Substitutions in a minibinder against a DUF371 protein

The target is a DUF371 domain-containing protein, possibly represented here by a single domain. Its site combines strands and loops, with many charged side chains and an accessible phenylalanine.

Target sequence: MIILDEIEFEGCEKIKATHRTTIEVTKENYITERGDCIIGINSNKSVVDLNKTTKEFLKSGNEIIIEIRVENISDKIIAIGSPNLLLTNQKSIVIRKSDFIDDRTMAIKSNKAAIDVDRKIVEILKNKARGKLILWKR

Starting minibinder, 64 residues with two helices: QTAREREIERLKRRLDYMDDFLDELIYIERQLPPGSPRYREISARLAEETAAYYRVLARLKALQ

Structure prediction before any mutation:
Amino acid sequence: MIILDEIEFEGCEKIKATHRTTIEVTKENYITERGDCIIGINSNKSVVDLNKTTKEFLKSGNEIIIEIRVENISDKIIAIGSPNLLLTNQKSIVIRKSDFIDDRTMAIKSNKAAIDVDRKIVEILKNKARGKLILWKR
Amino acid sequence: QTAREREIERLKRRLDYMDDFLDELIYIERQLPPGSPRYREISARLAEETAAYYRVLARLKALQ
Repeated sequence: MIILDEIEFEGCEKIKATHRTTIEVTKENYITERGDCIIGINSNKSVVDLNKTTKEFLKSGNEIIIEIRVENISDKIIAIGSPNLLLTNQKSIVIRKSDFIDDRTMAIKSNKAAIDVDRKIVEILKNKARGKLILWKR
Repeated sequence: QTAREREIERLKRRLDYMDDFLDELIYIERQLPPGSPRYREISARLAEETAAYYRVLARLKALQ
């Protein structure tokens, strides 16, 4: 397995991670009451900032493995890219269970949404720990 | 596949679409200055779509 990209983010006490269909990491420094998909804030990257090689791989429609790593715990998400991905949003990265695409969407047909993320990871993030998304290809 | 089973499947797909649409509206709302005319318009649309979501969910539960 080869690392394509890494995204760094911070936890926040307002994280809920209860959304049934999406996961979001954002450069923004806040979570609103409606933000139940957000698992990370103050991200160093949005979809526009992904490496050129990563964007090419995502647009190929291949399987991608997305690892959420916080301290010594990780959770893995399996999803696919699409040639229809835009990857132009300046603030956010979204992973979706469906095949819906907007300008935040990095990956679709995910096996996990925010509600499916390991609750131990969510609790550590709610205590303001730092985390990473690590993007792997087989 | 029965008519009831087809309707259950249709409603589940509709709920998934509505979840994605609500997520997009929520993102748009948080980009707008609170209290601005556009913010109020998007918030009102969110309230309408949320109510529609729960009506579809209630119909799905009635068929199951």

All structures and binding effects described here are computed, and none is measured. Each variant is made from and compared with the template, meaning the best design so far. Substitutions always refer to the binder.

1. Q: Binder Asp20, on the first helix, forms a salt bridge with target Arg96, hydrogen-bonds to Ser98 and rests against Phe100. Binder Ile26 and Leu46, one on each helix, touch target Arg34. What does D20M+I26D+L46H do?

A: Predicted binding is greatly reduced, and no reliable pose emerges. Losing a salt bridge and two nonpolar contacts could explain this, though their effects cannot be separated.

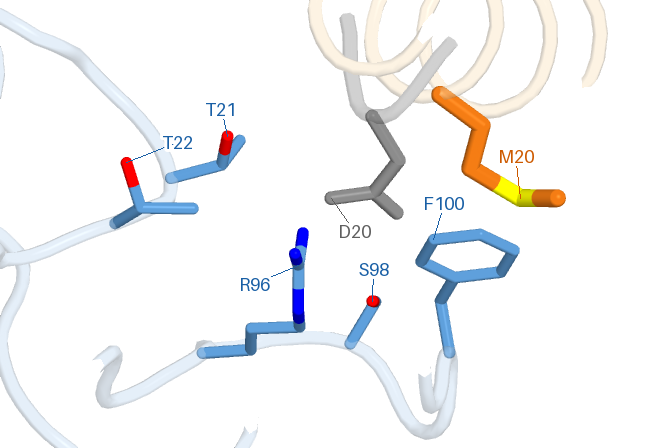
D20M is shown with target Arg96, Ser98 and Phe100, with the old side chain gray, the new one orange and target residues blue. Only one of the repeated predictions is pictured each time, with dashes for its possible hydrogen bonds; the text follows the consensus of the predictions, so the two can differ.

2. Q: Binder Gln31 hydrogen-bonds to target Glu28 and Lys91, and binder Leu46 lies against target Arg34. How does Q31D+L46Y fare?

A: It is predicted to bind more weakly. The tyrosine keeps the Arg34 contact, while the aspartate pairs with Lys91 but sits near Glu28. Repulsion between the acids may outweigh the new salt bridge, whereas a neutral amide suits both partners.

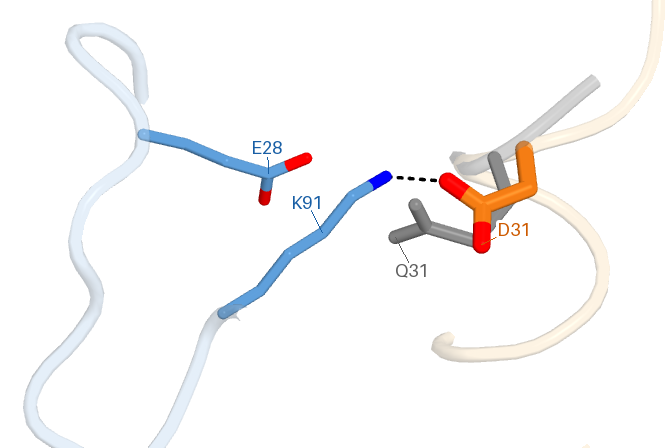
Q31D is shown with target Glu28 and Lys91.

3. Q: Binder Asp19 pairs with target Arg20 and touches Thr21, while binder Asp20 meets target Arg96, Ser98 and Phe100. What follows from D19E+D20Y?

A: The result is a large predicted loss. The binder cannot be placed with confidence, perhaps because one or both enlarged side chains crowd the interface.

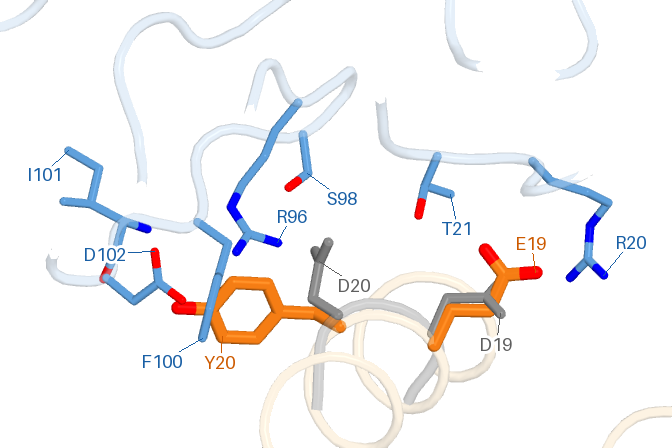
D19E+D20Y is overlaid on the template's pose, near target Arg20, Thr21, Arg96 and Phe100.

4. Q: Binder Tyr27 hydrogen-bonds to target Asn89 and lies against Arg104. What happens when D20Q+Y27Q replaces both this ring and the acid paired with target Arg96?

A: The variant is predicted to bind far more weakly and has no dependable pose. Glutamine can hydrogen-bond, but the missing charge or aromatic surface may matter.

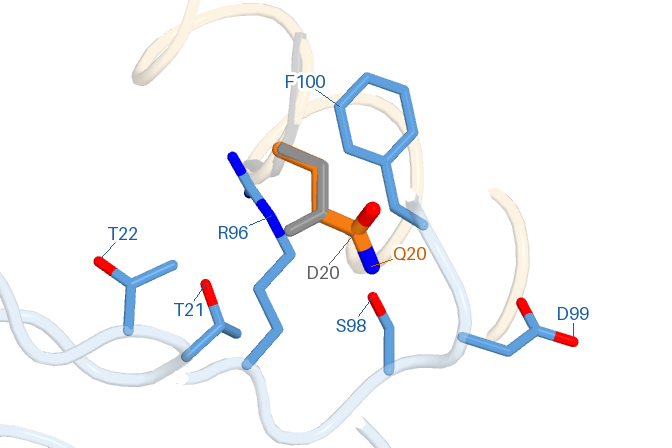
D20Q is overlaid on the template's pose, near target Arg96, Ser98 and Phe100.

5. Q: Binder Asp23 forms salt bridges with target Arg96 and Arg104, close to target Glu24. Binder Asp20 shares the Arg96 partner. What does D20N+D23W do?

A: Predicted binding is sharply reduced. No convincing complex forms, possibly because the indole is too bulky here or because both acids disappear together.

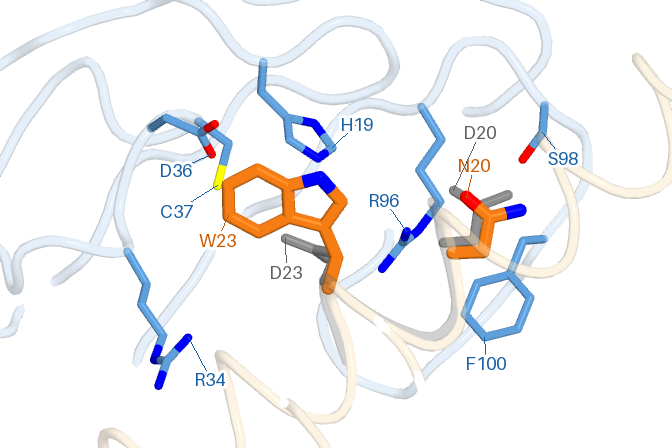
D20N+D23W is overlaid on the template's pose, near target His19, Arg34, Arg96 and Phe100.

6. Q: Binder Asp23 engages target Arg96 and Arg104, while binder Glu29 and Leu46 meet target Arg34 through charge and packing, respectively. How does D23L+E29D+L46T compare?

A: It brings a large predicted loss, with the binder's placement uncertain. Leucine's side chain cannot accept hydrogen bonds from arginine, and the shorter replacements elsewhere may reach Arg34 poorly.

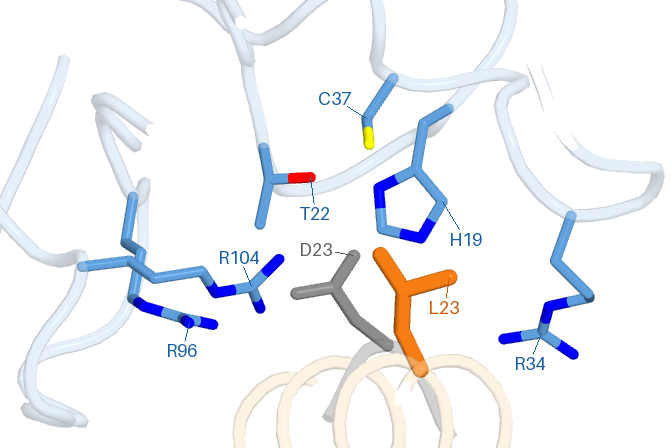
D23L is shown with target Thr22, Arg96 and Arg104.

7. Q: Binder Asp20 contacts target Arg96, Ser98 and Phe100, and binder Ile26 touches target Arg34. What is the effect of D20G+I26V?

A: This variant is predicted to bind far more tightly and becomes the template. The glycine only grazes Arg96 and Phe100, while the valine retains the Arg34 contact. Binder Asp16 now touches target Ser98, and binder Asp19 hydrogen-bonds to target Thr21. However, binder Asp19 and Tyr53 lose their bonds to target Arg20, and binder Asp23 approaches the like charge of target Asp102. Removing a side chain may let the helix settle better, although neither substitution is tested alone.

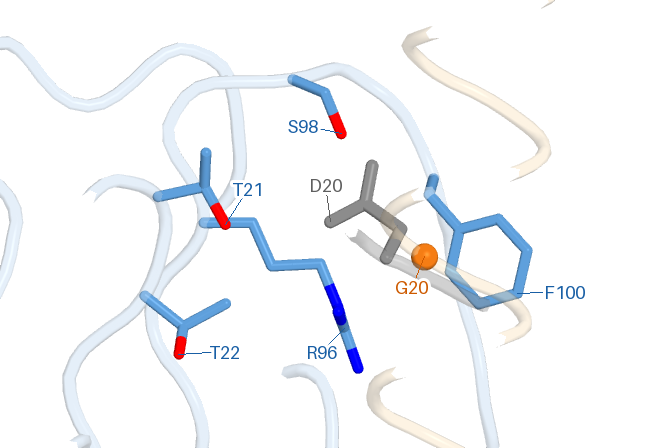
D20G is shown with target Thr21, Arg96, Ser98 and Phe100.

8. Q: Binder Asp23 pairs with target Arg96 and Arg104 near target Asp102, an acid that binder Glu24 touches. Binder Glu41, on the second helix, has no lasting target contact. What does D23N+E24S+E41A do?

A: Predicted binding is improved, and all three substitutions enter the template. The asparagine hydrogen-bonds to both arginines and touches target Thr22. The serine hydrogen-bonds to target Asp102 and meets Phe100, while the alanine stays out of contact. Binder Tyr17 and Phe21 gain packing against target Asp99 and Phe100, respectively, and binder Asp16 shifts from target Ser98 to Thr21. Binder Glu29 loses its packing with target Arg34, and binder Arg30 its backbone hydrogen bond with target Tyr30. The likely benefit is less repulsion between acids, with hydrogen bonding preserved.

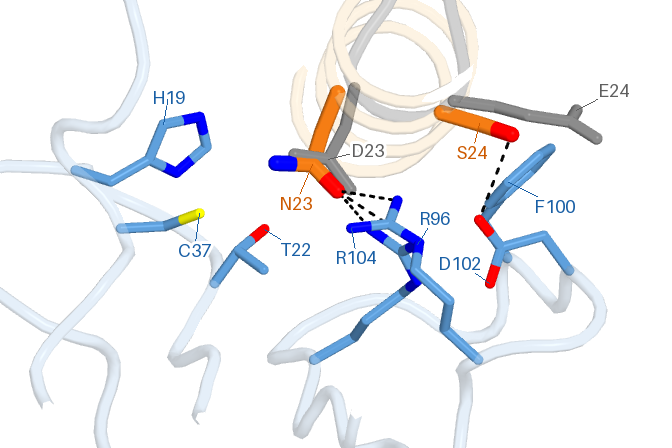
D23N+E24S is shown with target Arg96, Phe100, Asp102 and Arg104.

9. Q: Binder Asp19 bonds to target Thr21, binder Phe21 touches target Phe100, and binder Asn23 bonds to target Arg96 and Arg104. How does D19T+F21Y+N23W fare?

A: The predicted loss is large. The binder adopts a different pose, with the threonine against target Ile2, the tryptophan on a patch including target Ile64, Ile65 and Ile78, and the tyrosine without a steady partner. As in variant 5, tryptophan may not fit the original site.

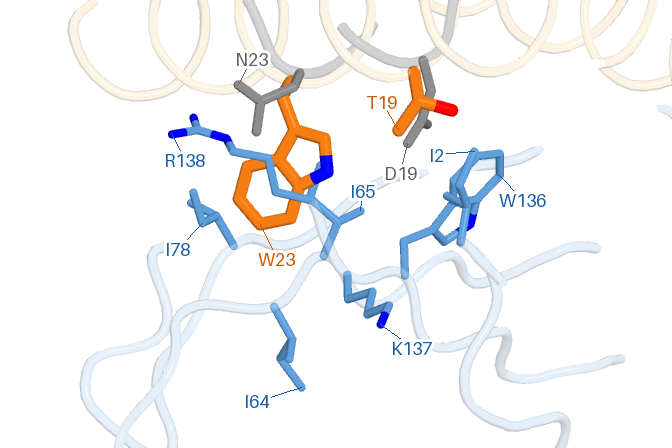
D19T+N23W is shown near target Ile2, Ile64, Ile65 and Ile78, with the template laid onto the variant's pose.

10. Q: Binder Val26 rests against target Arg34, while binder Ser43 has no regular target partner. What comes of V26L+S43T?

A: Predicted binding is essentially unchanged, so the template stays. The leucine touches Arg34 and the threonine makes no steady contact. Position 26 appears to accept several aliphatic shapes.

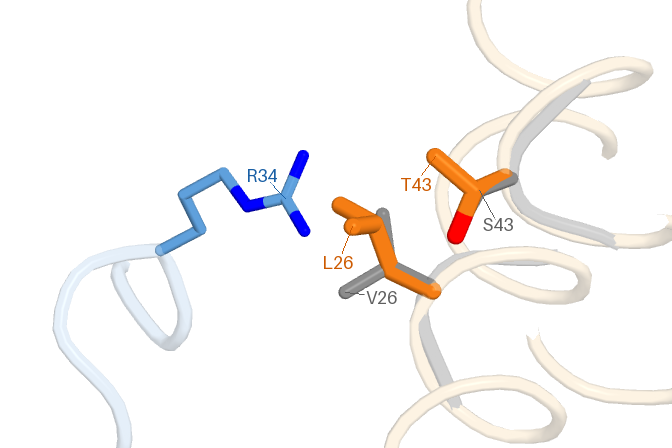
V26L+S43T is shown with target Arg34.

11. Q: Binder Tyr17 lies against target Asp99 and Phe100, binder Gly20 skims target Thr21, Arg96 and Phe100, and binder Gln31 bonds to target Glu28 and Lys91. What does Y17Q+G20D+Q31N do?

A: It is predicted to bind much more weakly. The aspartate regains the Arg96 salt bridge and hydrogen-bonds to target Thr21, Thr22 and Ser98. Bonds to target Arg20 return, but binder Asp19 loses its bond to target Thr21. The glutamine bonds to Asp99 and touches Ser98 but not Phe100, and the asparagine keeps only Lys91. The added polar contacts apparently cannot offset lost ring packing, the lost Glu28 bond or renewed crowding at position 20.

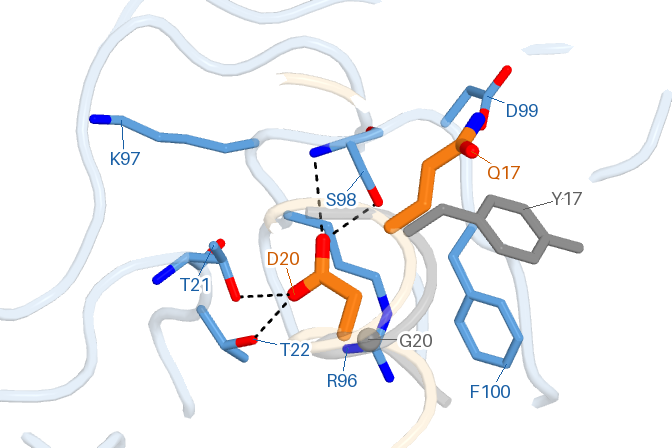
Y17Q+G20D is shown with target Thr21, Arg96, Ser98, Asp99 and Phe100.

12. Q: Binder Thr50 and Leu57, on the second helix, make no sustained contact with the target. How does T50E+L57E compare?

A: It is predicted to bind about as tightly and is not kept. Binder Glu50 forms a salt bridge with target Arg34, binder Glu57 remains unengaged, and binder Asp16 and Tyr53 gain bonds to target Arg20. These additions may barely repay the cost of taking polar groups out of water.

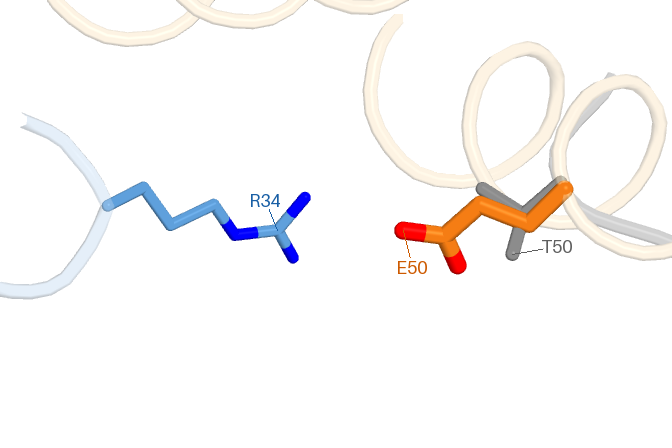
T50E is shown with target Arg34.

13. Q: Binder Tyr17 contacts target Asp99 and Phe100, whereas binder Glu29 only brushes target Arg34. What follows from Y17H+E29A?

A: Predicted binding is greatly reduced. The histidine hydrogen-bonds to Asp99 but loses Phe100, and the alanine has no steady partner. Binder Asp16 also loses its packing with target Thr21, and binder Gln31 its bond to target Glu28. Since the glutamate made so little contact, losing the tyrosine seems the likelier cause.

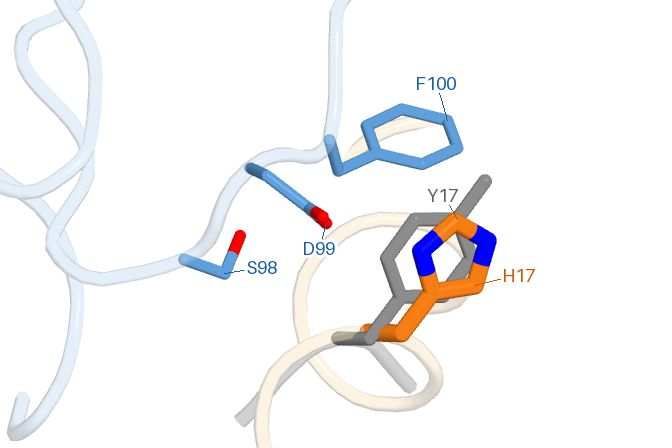
Y17H is shown with target Ser98, Asp99 and Phe100.

14. Q: Binder Asp19 touches and hydrogen-bonds to target Thr21, and binder Leu46 scarcely reaches target Arg34. What does D19S+L46I do?

A: There is no clear predicted gain or loss, and the template is retained. Both replacements reproduce the earlier contacts, suggesting that a small polar group can serve Thr21 without a charge.

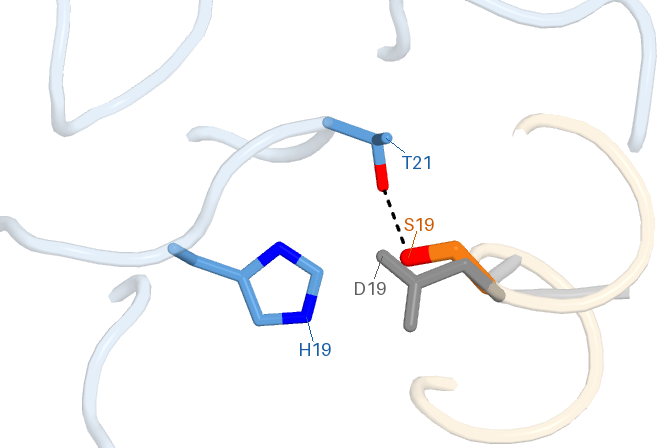
D19S is shown with target His19 and Thr21.

15. Q: Binder Arg30 forms salt bridges with target Glu24 and Glu28, near target Arg104. Binder Asp19 and Ser24 bond to target Thr21 and Asp102, respectively. How does D19E+S24G+R30S fare?

A: A large predicted loss results, with no trustworthy pose. Serine cannot replace arginine's reach or charge, and glycine removes a hydroxyl and may loosen the helix. The longer acid at position 19 could also contribute.

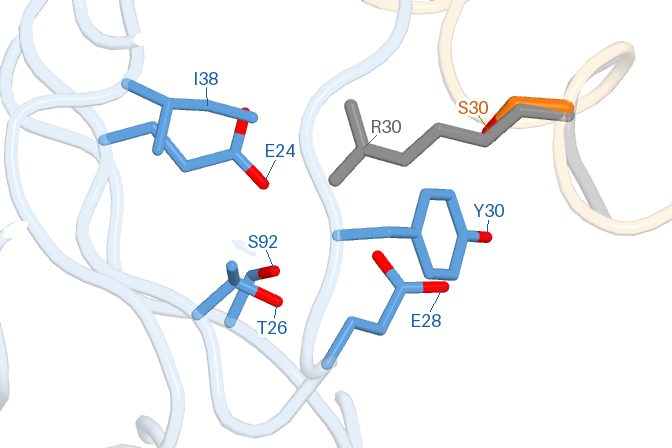
R30S is overlaid on the template's pose, near target Glu24, Glu28 and Tyr30.

16. Q: Binder Tyr17 rests on target Asp99 and Phe100, and binder Asp19 meets target Thr21. What is the effect of Y17R+D19S?

A: The variant is predicted to bind far more weakly, and its position on the target is unresolved. Because D19S is tolerated in variant 14, Y17R is the probable cause. A flexible, charged chain may be a poor substitute for the ring.

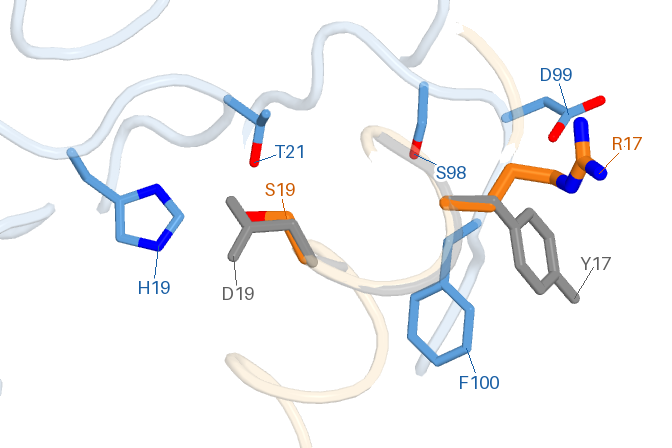
Y17R+D19S is overlaid on the template's pose, near target Thr21, Asp99 and Phe100.

17. Q: Binder Tyr27 bonds to target Asn89 and touches Arg104, while binder Arg30 pairs with target Glu24 and Glu28. What does Y27F+R30P do?

A: Predicted binding is severely reduced, and no reliable complex emerges. Proline cannot form the salt bridges and probably distorts the helix. Phenylalanine also lacks tyrosine's hydroxyl, whose separate importance remains unknown.

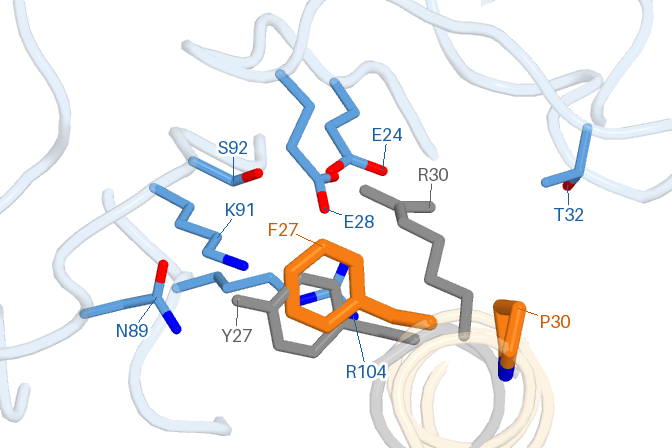
Y27F+R30P is overlaid on the template's pose, near target Glu24, Glu28, Asn89 and Arg104.

The best design overall is variant 8, carrying D20G+D23N+E24S+I26V+E41A. It is predicted to bind far more tightly than the starting design, and its interface is modelled with confidence.

Final sequence: QTAREREIERLKRRLDYMDGFLNSLVYIERQLPPGSPRYRAISARLAEETAAYYRVLARLKALQ

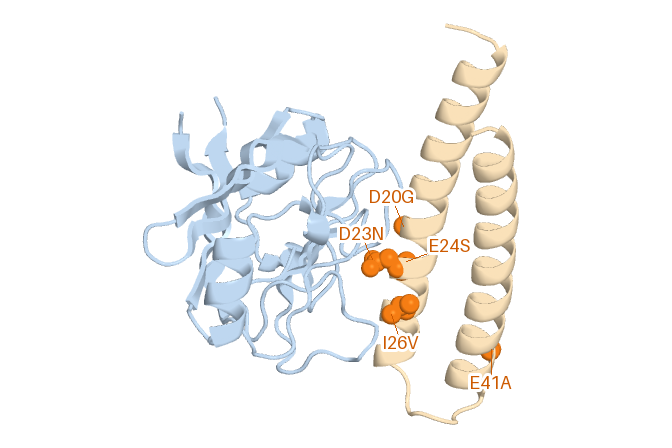
The final complex is shown with the target pale blue, the binder pale orange and side chains that differ from the start as orange spheres.

The predictions favor an interface carried by the binder's first helix, with small or neutral residues at its center. Binder Gly20 leaves room near target Arg96 and Phe100, binder Asn23 bonds to target Arg96 and Arg104, and binder Ser24 bonds to target Asp102. Aromatic residues flank this center, with binder Tyr17 and Phe21 against target Phe100 and binder Tyr27 against target Arg104. Farther along, binder Arg30 offers a long, positive side chain to target Glu24 and Glu28, and binder Gln31 spans target Glu28 and Lys91 with a neutral amide. Binder position 19 accepts aspartate or serine, and position 26 valine or leucine.

Because every variant combines substitutions, these individual preferences remain inferences. The predictions argue against bulk at binder positions 20 and 23, acids beside the target's acids, replacing the tyrosine at 17, and giving up the arginine at 30, especially for a helix breaker. They appear to favor a close fit with compatible polar partners over simply adding salt bridges.